The binder covers a patch of loops, strands and helices on the Activator of Hsp90 ATPase homologue 1/2-like C-terminal domain-containing protein from Maritalea. Aromatic and aliphatic side chains share this surface with polar and charged ones.

Target sequence: MTEPMSVTKTVMVPADAGKAFDVFVARMGKWWPKSHSILQNEVQDVVVELKPEGRWYEHDGQGNEADWGYVKSFEHGDHLLLCWQLTADWARDEALDTEVYVTFENKGDMTEVTLTHRLLENYGDRAAEMKAAFEAPNAWADMMTSFAERFDALAA

Starting binder, a 122-residue nanobody: QVQLQESGGGLVQPGGSLRLSCSASGSISSFNAVGWYRQALGKQRELVANIPGFFLTAYIDSVKGRFTISRDNAKNMVYLQMNSLKPEDTAVYFCNAKRAKSYNSPELDEYWGQGTQVTVSS

A model of the two together, with the target as the first chain:
Amino acid sequence: MTEPMSVTKTVMVPADAGKAFDVFVARMGKWWPKSHSILQNEVQDVVVELKPEGRWYEHDGQGNEADWGYVKSFEHGDHLLLCWQLTADWARDEALDTEVYVTFENKGDMTEVTLTHRLLENYGDRAAEMKAAFEAPNAWADMMTSFAERFDALAA
Amino acid sequence: QVQLQESGGGLVQPGGSLRLSCSASGSISSFNAVGWYRQALGKQRELVANIPGFFLTAYIDSVKGRFTISRDNAKNMVYLQMNSLKPEDTAVYFCNAKRAKSYNSPELDEYWGQGTQVTVSS
């Protein structure tokens, strides 16, 4: 019996959901902490190719790219569903199926952005370890805080 | 070829502290993860702590709050600060590094140091 495992983090940003979506996706390389990378060289950008089966990857601008996963689905201003395919040893495995589900919900003059990394049970024997890793303060919490703190500058 | 060399082990009384160091012959920023394992006499080697290249530091429960892993990429060093040492921490401590064979491959090369003995006894 495999119990569902996930990690959820929520932040608020001062814009409508469409704008929040645009900054989240198009400016990911600007708000994603540079320490959060598997590249040997300094990360230049983090890219989401916004189409079904589009790539989710980082690059150094020197011809090296490291894929993290791909786009499963999206609707502008509503949600982004990504497949995260980095193993418990932080290497890419195309057979790994975990999901980063991001929703954007208008709340007055703000947007509530919720990220859920789910299907963590698919890490098998390493699932509890990976859930603890993603729950750590320097994981999704740090990434979502960076997004929220940098939002105004990136939205301008 | 990457070579890892540990230092800083020794004999210490319960409650004492040690700082282990691991020197790498190449850039440690190129690894998917670096960390420390230990093997007590008659036991299997176990993870103590690691720092993946993707930032997430992990510790086994028995050392949380007492041990701190860190790294200095400029010096190609990995450290393990061990405080409040207990007799059950007695083991050979090994530095470990893992690197994917390519950015888009699940296959890893794994590198080990020779080990450094830590003995906690009165």

Numbering runs sequentially along each chain and follows no antibody scheme. All structures and binding outcomes here are computational predictions, and none has been measured.

The starting design is the first incumbent, the best design so far, on which each step builds. Its CDR2 places Pro52, Phe54, Phe55 and Leu56 against a region around target His36, Trp90 and Ala139. In CDR3, Lys98 forms a salt bridge with target Asp89, while Tyr103 rests on target Leu39, Asn64 and Ala66 and hydrogen-bonds to the backbone of Gln40.

## Step 1: P52R/S105R

With P52R/S105R, the binder is predicted to hold the target far more loosely. In the incumbent, Pro52 lies against target Trp90, and Ser105 only grazes target Ala91 and Arg92. The variant cannot be placed reliably, so its contacts are unknown. A long, charged arginine may fit poorly beside Trp90, but either edit could be responsible. Both are dropped.

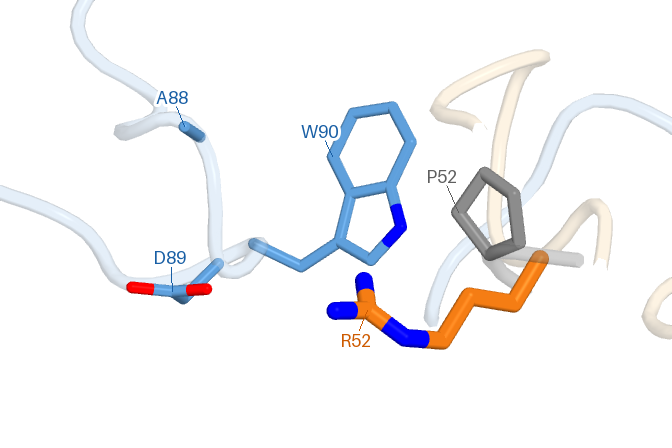
P52R near target Ala88, Asp89 and Trp90, with the old side chain in gray, the new one in orange and target residues in blue. Dashes in these pictures mark polar contacts in a single prediction; the text goes by what most predictions agree on, which may be fewer bonds.

## Step 2: F55Y/Y103Q

When F55Y/Y103Q is introduced, the modelled complex is weaker. Binder Phe55 packs against target His36, Ala139 and Met143, and its backbone hydrogen-bonds to Asn138, whereas tyrosine only skims the surface. Binder Gln103 gives up the contacts of Tyr103 and merely brushes target Arg92. Both sites deteriorate, so neither can take sole blame. The incumbent stays.

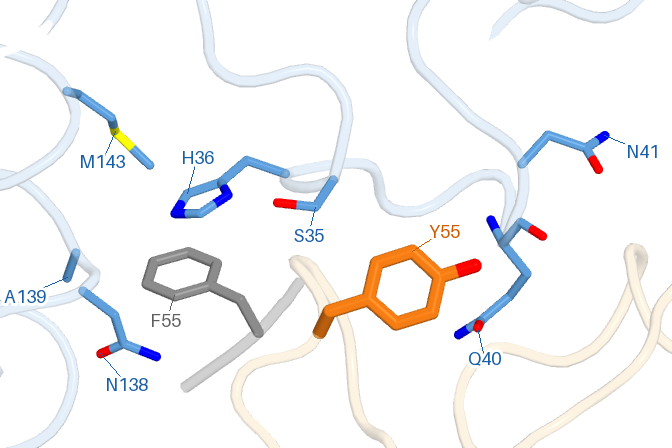
F55Y among target residues including His36, Asn138, Ala139 and Met143.

## Step 3: S29R/G53F

When S29R/G53F enters the incumbent, predicted binding holds about steady. Both original residues lie at the fringe of the interface. Arg29 now hydrogen-bonds to the backbone of target Gln40, and Phe53 meets target Ser37, Ile38 and Trp90. However, binder Phe54 loses target Leu86 and binder Leu56 loses target Phe134, so gains and losses may cancel. Neither edit is kept.

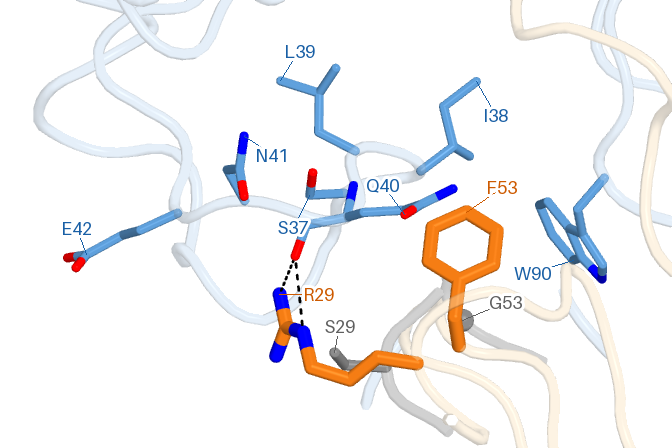
S29R/G53F with target Ser37 through Glu42 and Trp90.

## Step 4: Y103R

If Y103R is made, the binder is expected to bind worse. The tyrosine's packing and hydrogen bond give way to a salt bridge with target Glu65, but the new charge also sits near target Arg55. Lost packing and repulsion probably outweigh the ion pair, a reminder to check all the neighbours of a new charge. Tyr103 remains.

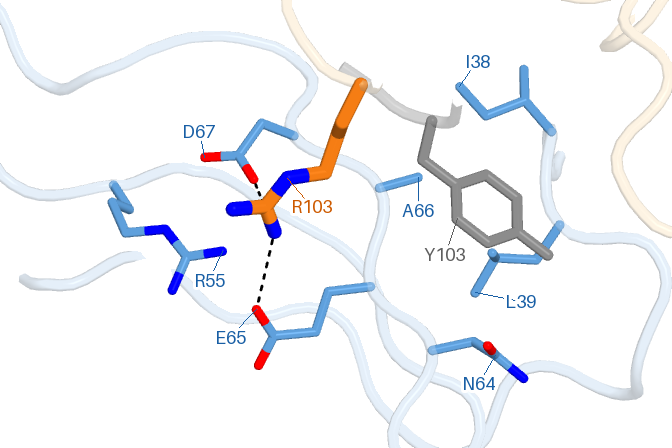
Y103R with target residues including Leu39, Arg55, Asn64, Glu65 and Ala66.

## Step 5: S30T/F55W

As far as computed binding goes, S30T/F55W is detrimental. The incumbent's Ser30 touches target Gln40, and its Phe55 sits by target His36 and Met143. Both edits add bulk, but the variant yields no trustworthy arrangement to show whether either causes crowding. The pair is discarded.

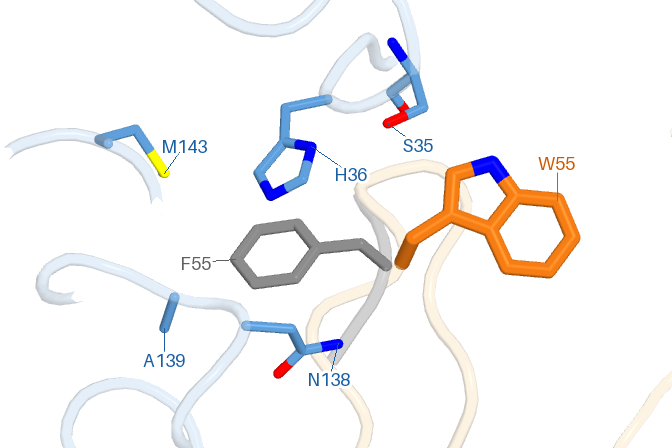
F55W beside target Ser35, His36, Asn138, Ala139 and Met143.

## Step 6: F54S

For F54S, the predicted verdict is an impaired binder. Phe54 nestles in an aromatic-rich pocket that includes target Trp32, His36, Trp68, Trp84 and Trp90. Serine instead hydrogen-bonds to the backbone of target Ser35 and Ser37. Those bonds seem a poor exchange for burying a hydrophobic ring, and Phe54 is retained.

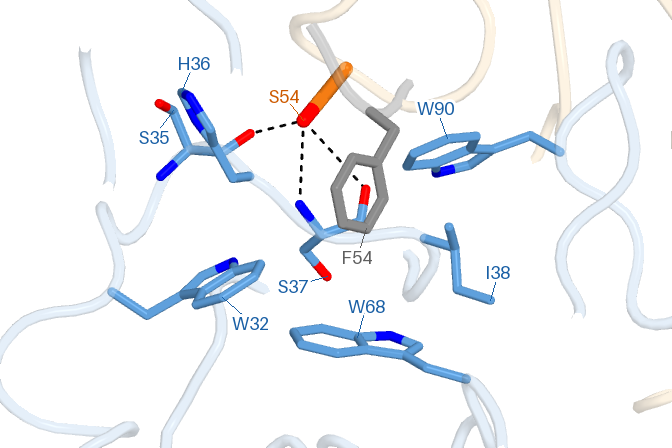
F54S with target Trp32, Ser35 through Ile38, Trp68 and Trp90.

## Step 7: F55W

With F55W alone, the binder is predicted to grip the target more loosely. Tryptophan keeps the phenylalanine's partners and adds target Trp32, Trp84 and Trp140, along with a hydrogen bond to the Asn138 backbone. Meanwhile, binder Leu56 loses target Asn138, and binder Tyr103 loses its bond to target Gln40. The larger ring may gain local contacts by displacing the rest of the binder. The edit is rejected.

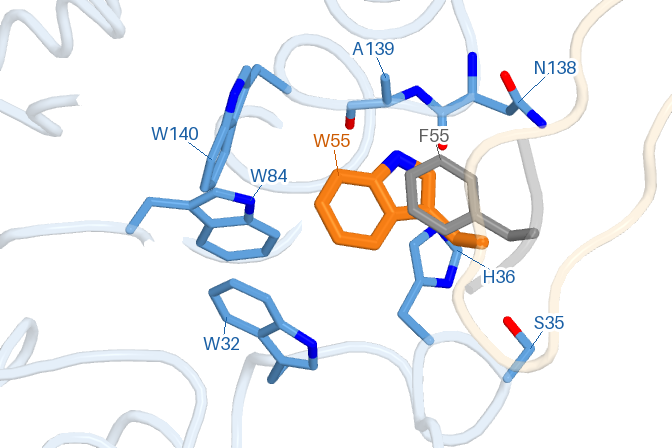
F55W with target residues including Trp32, His36, Trp84, Asn138 and Trp140.

## Step 8: T57N

When T57N is introduced, the modelled complex is about as tight as before. Thr57 only just reaches target Asn138, and asparagine makes no lasting contact. Binder Leu56 slips off target Trp90 and Phe134 without evident cost. Position 57 appears peripheral, and the threonine stays.

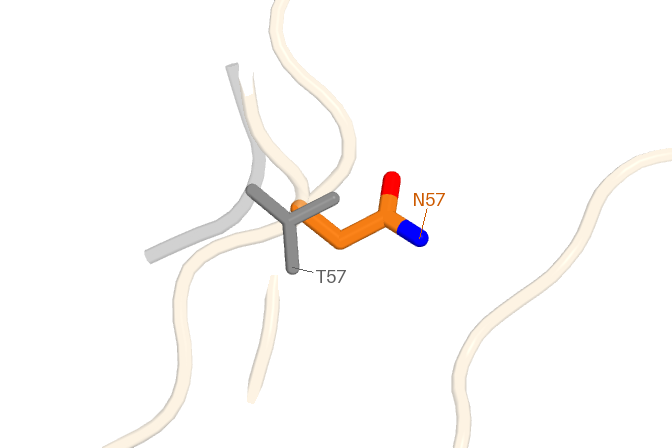
T57N, with no target residue near enough to draw.

## Step 9: Y103L

When Y103L enters the incumbent, predicted binding declines sharply. No dependable complex emerges, so the leucine's contacts cannot be read. Leucine is hydrophobic but lacks both the flat ring and the hydroxyl. Together with the arginine and glutamine variants, this suggests that the surface around target Leu39 and Gln40 suits tyrosine's combination of shape and hydrogen bonding. The incumbent stands.

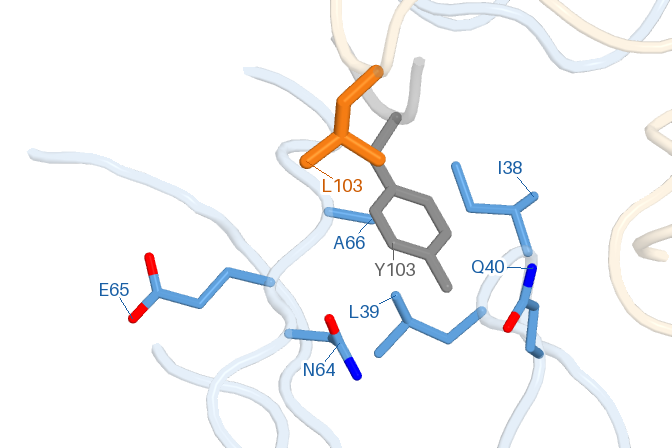
Y103L near target Ile38 through Gln40 and Asn64 through Ala66.

## Step 10: F55G

If F55G is made, the binder is expected to bind better. Glycine surrenders the ring's contacts with target His36, Ala139 and Met143 but keeps the backbone hydrogen bond to Asn138. Binder Leu56 gains target His36 and leaves Ala133. Since the tyrosine and tryptophan variants fare worse, bulk here may hinder the loop, while glycine's flexible backbone may let it settle. The F55G variant becomes the incumbent.

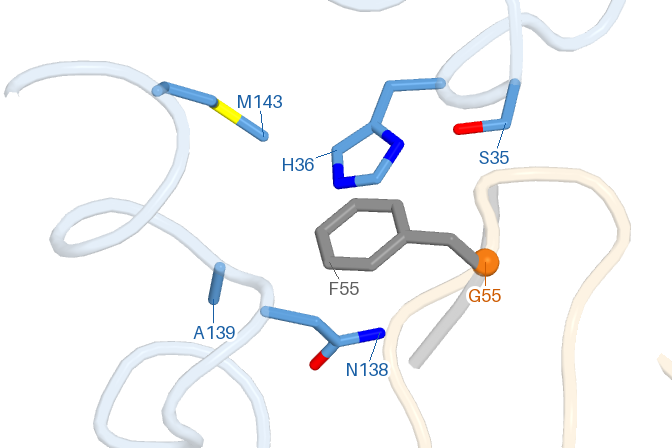
F55G beside target Ser35, His36, Asn138, Ala139 and Met143.

## Step 11: S29E/Y103E

For computed binding, S29E/Y103E is strongly detrimental. Ser29 makes only glancing contact with target Gln40, whereas Tyr103 still has its packing and hydrogen bond. The variant's placement is too uncertain to interpret. Losing the tyrosine is the likelier cause, perhaps aggravated by negative charge near target Glu65, though the edits are not tested separately. Neither is carried forward.

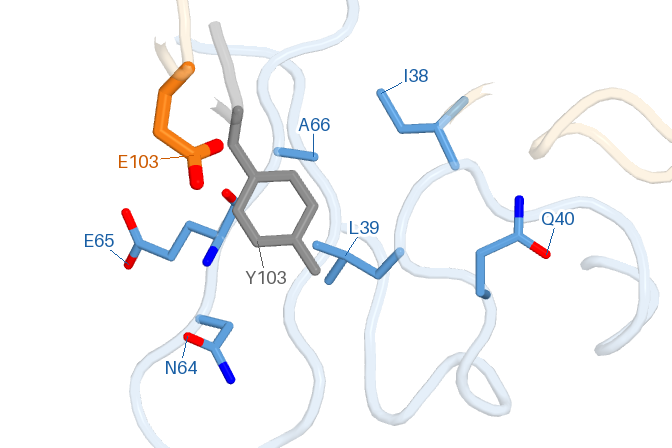
Y103E near target Ile38 through Gln40 and Asn64 through Ala66.

## Step 12: P52L

For P52L, the predicted verdict is an improved binder. Leucine preserves the proline's contact with target Trp90 and extends to Met130, so a longer nonpolar side chain plausibly fills this hydrophobic space better. Binder Tyr103 also gains target Ile38, and binder Asn104 gains a hydrogen bond to target Asp67, although binder Ser30, Phe54 and Leu56 shed some packing. The incumbent now carries P52L/F55G.

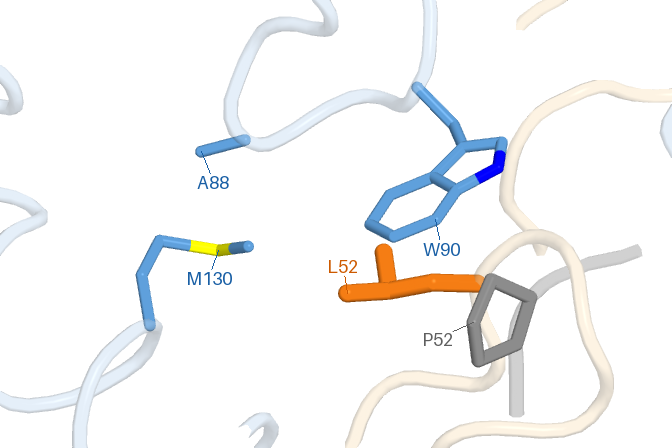
P52L with target Ala88, Trp90 and Met130.

## Step 13: S102G

With S102G, the binder is predicted to bind much like the incumbent. Neither serine nor glycine makes a persistent contact with the target, which fits the unchanged result. The edit is not adopted.

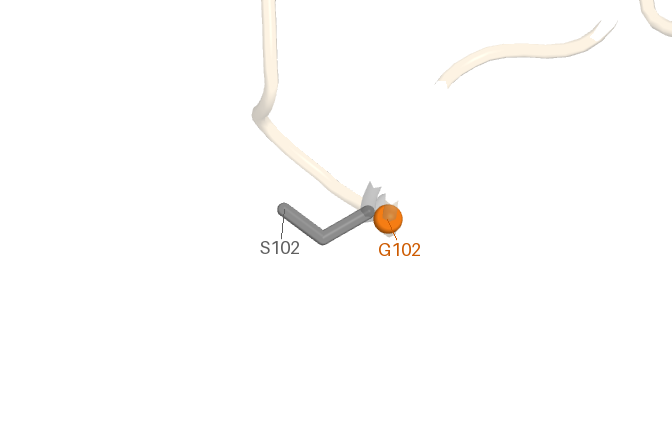
S102G, with no target residue within drawing distance.

## Step 14: A58V/S102G

When A58V/S102G is introduced, the modelled complex is essentially no different in strength. Valine leans on target Glu129 just as alanine does, and binder position 102 stays out of contact. The added methyl groups find no new partner, and the incumbent is unchanged.

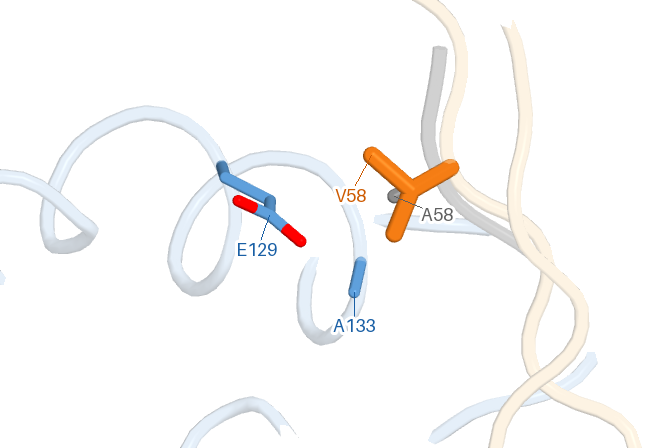
A58V beside target Glu129 and Ala133.

## Step 15: R99K/S102G

When R99K/S102G enters the incumbent, predicted binding improves. Arg99 has no stable target contact, Lys99 only grazes target Gln40, and Gly102 remains unengaged. Because S102G alone is neutral, the gain points to R99K, by itself or together with the glycine. The contacts do not explain it. Both edits are kept.

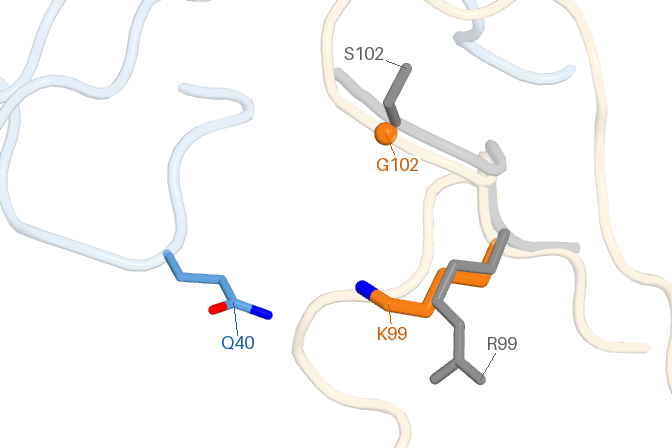
R99K/S102G with target Gln40.

## The resulting design

The overall best design carries P52L/F55G/R99K/S102G. It has a confidently modelled interface and is predicted to bind far better than the start.

Final sequence: QVQLQESGGGLVQPGGSLRLSCSASGSISSFNAVGWYRQALGKQRELVANILGFGLTAYIDSVKGRFTISRDNAKNMVYLQMNSLKPEDTAVYFCNAKKAKGYNSPELDEYWGQGTQVTVSS

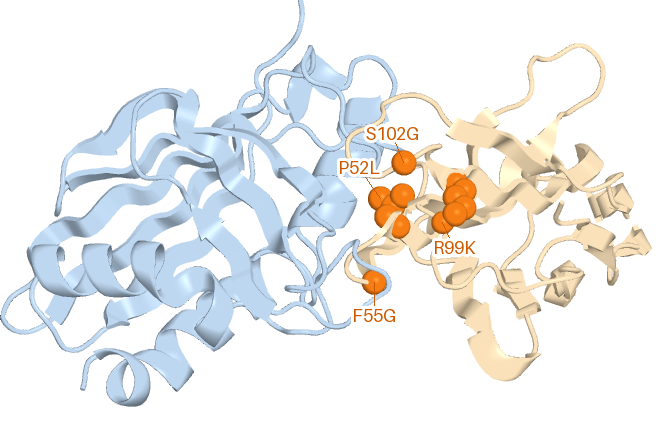
The whole final complex, with the target in pale blue, the binder in pale orange and side chains that differ from the start as orange spheres.

Against this target, the predictions favor two aromatic anchors on the binder: Phe54 in the tryptophan-lined pocket, and Tyr103 against target Leu39, Asn64 and Ala66. Around the first, they favor leucine at 52 to span target Trp90 and Met130, and glycine at 55, whose backbone bonds to target Asn138. Binder Leu56 adds hydrophobic packing. Polar support, untested by edits, comes from binder Asn32, Lys98 and Asn104, which meet the target's Trp90 backbone, Asp89 and Asp67 respectively. Lys99 with Gly102 is also favored, for unclear reasons.

The predictions argue against shrinking Phe54 to a small polar residue, enlarging position 55, or trading Tyr103 for a charged or aliphatic side chain. Arginine at 52 is suspect too, though it is tested only alongside another edit.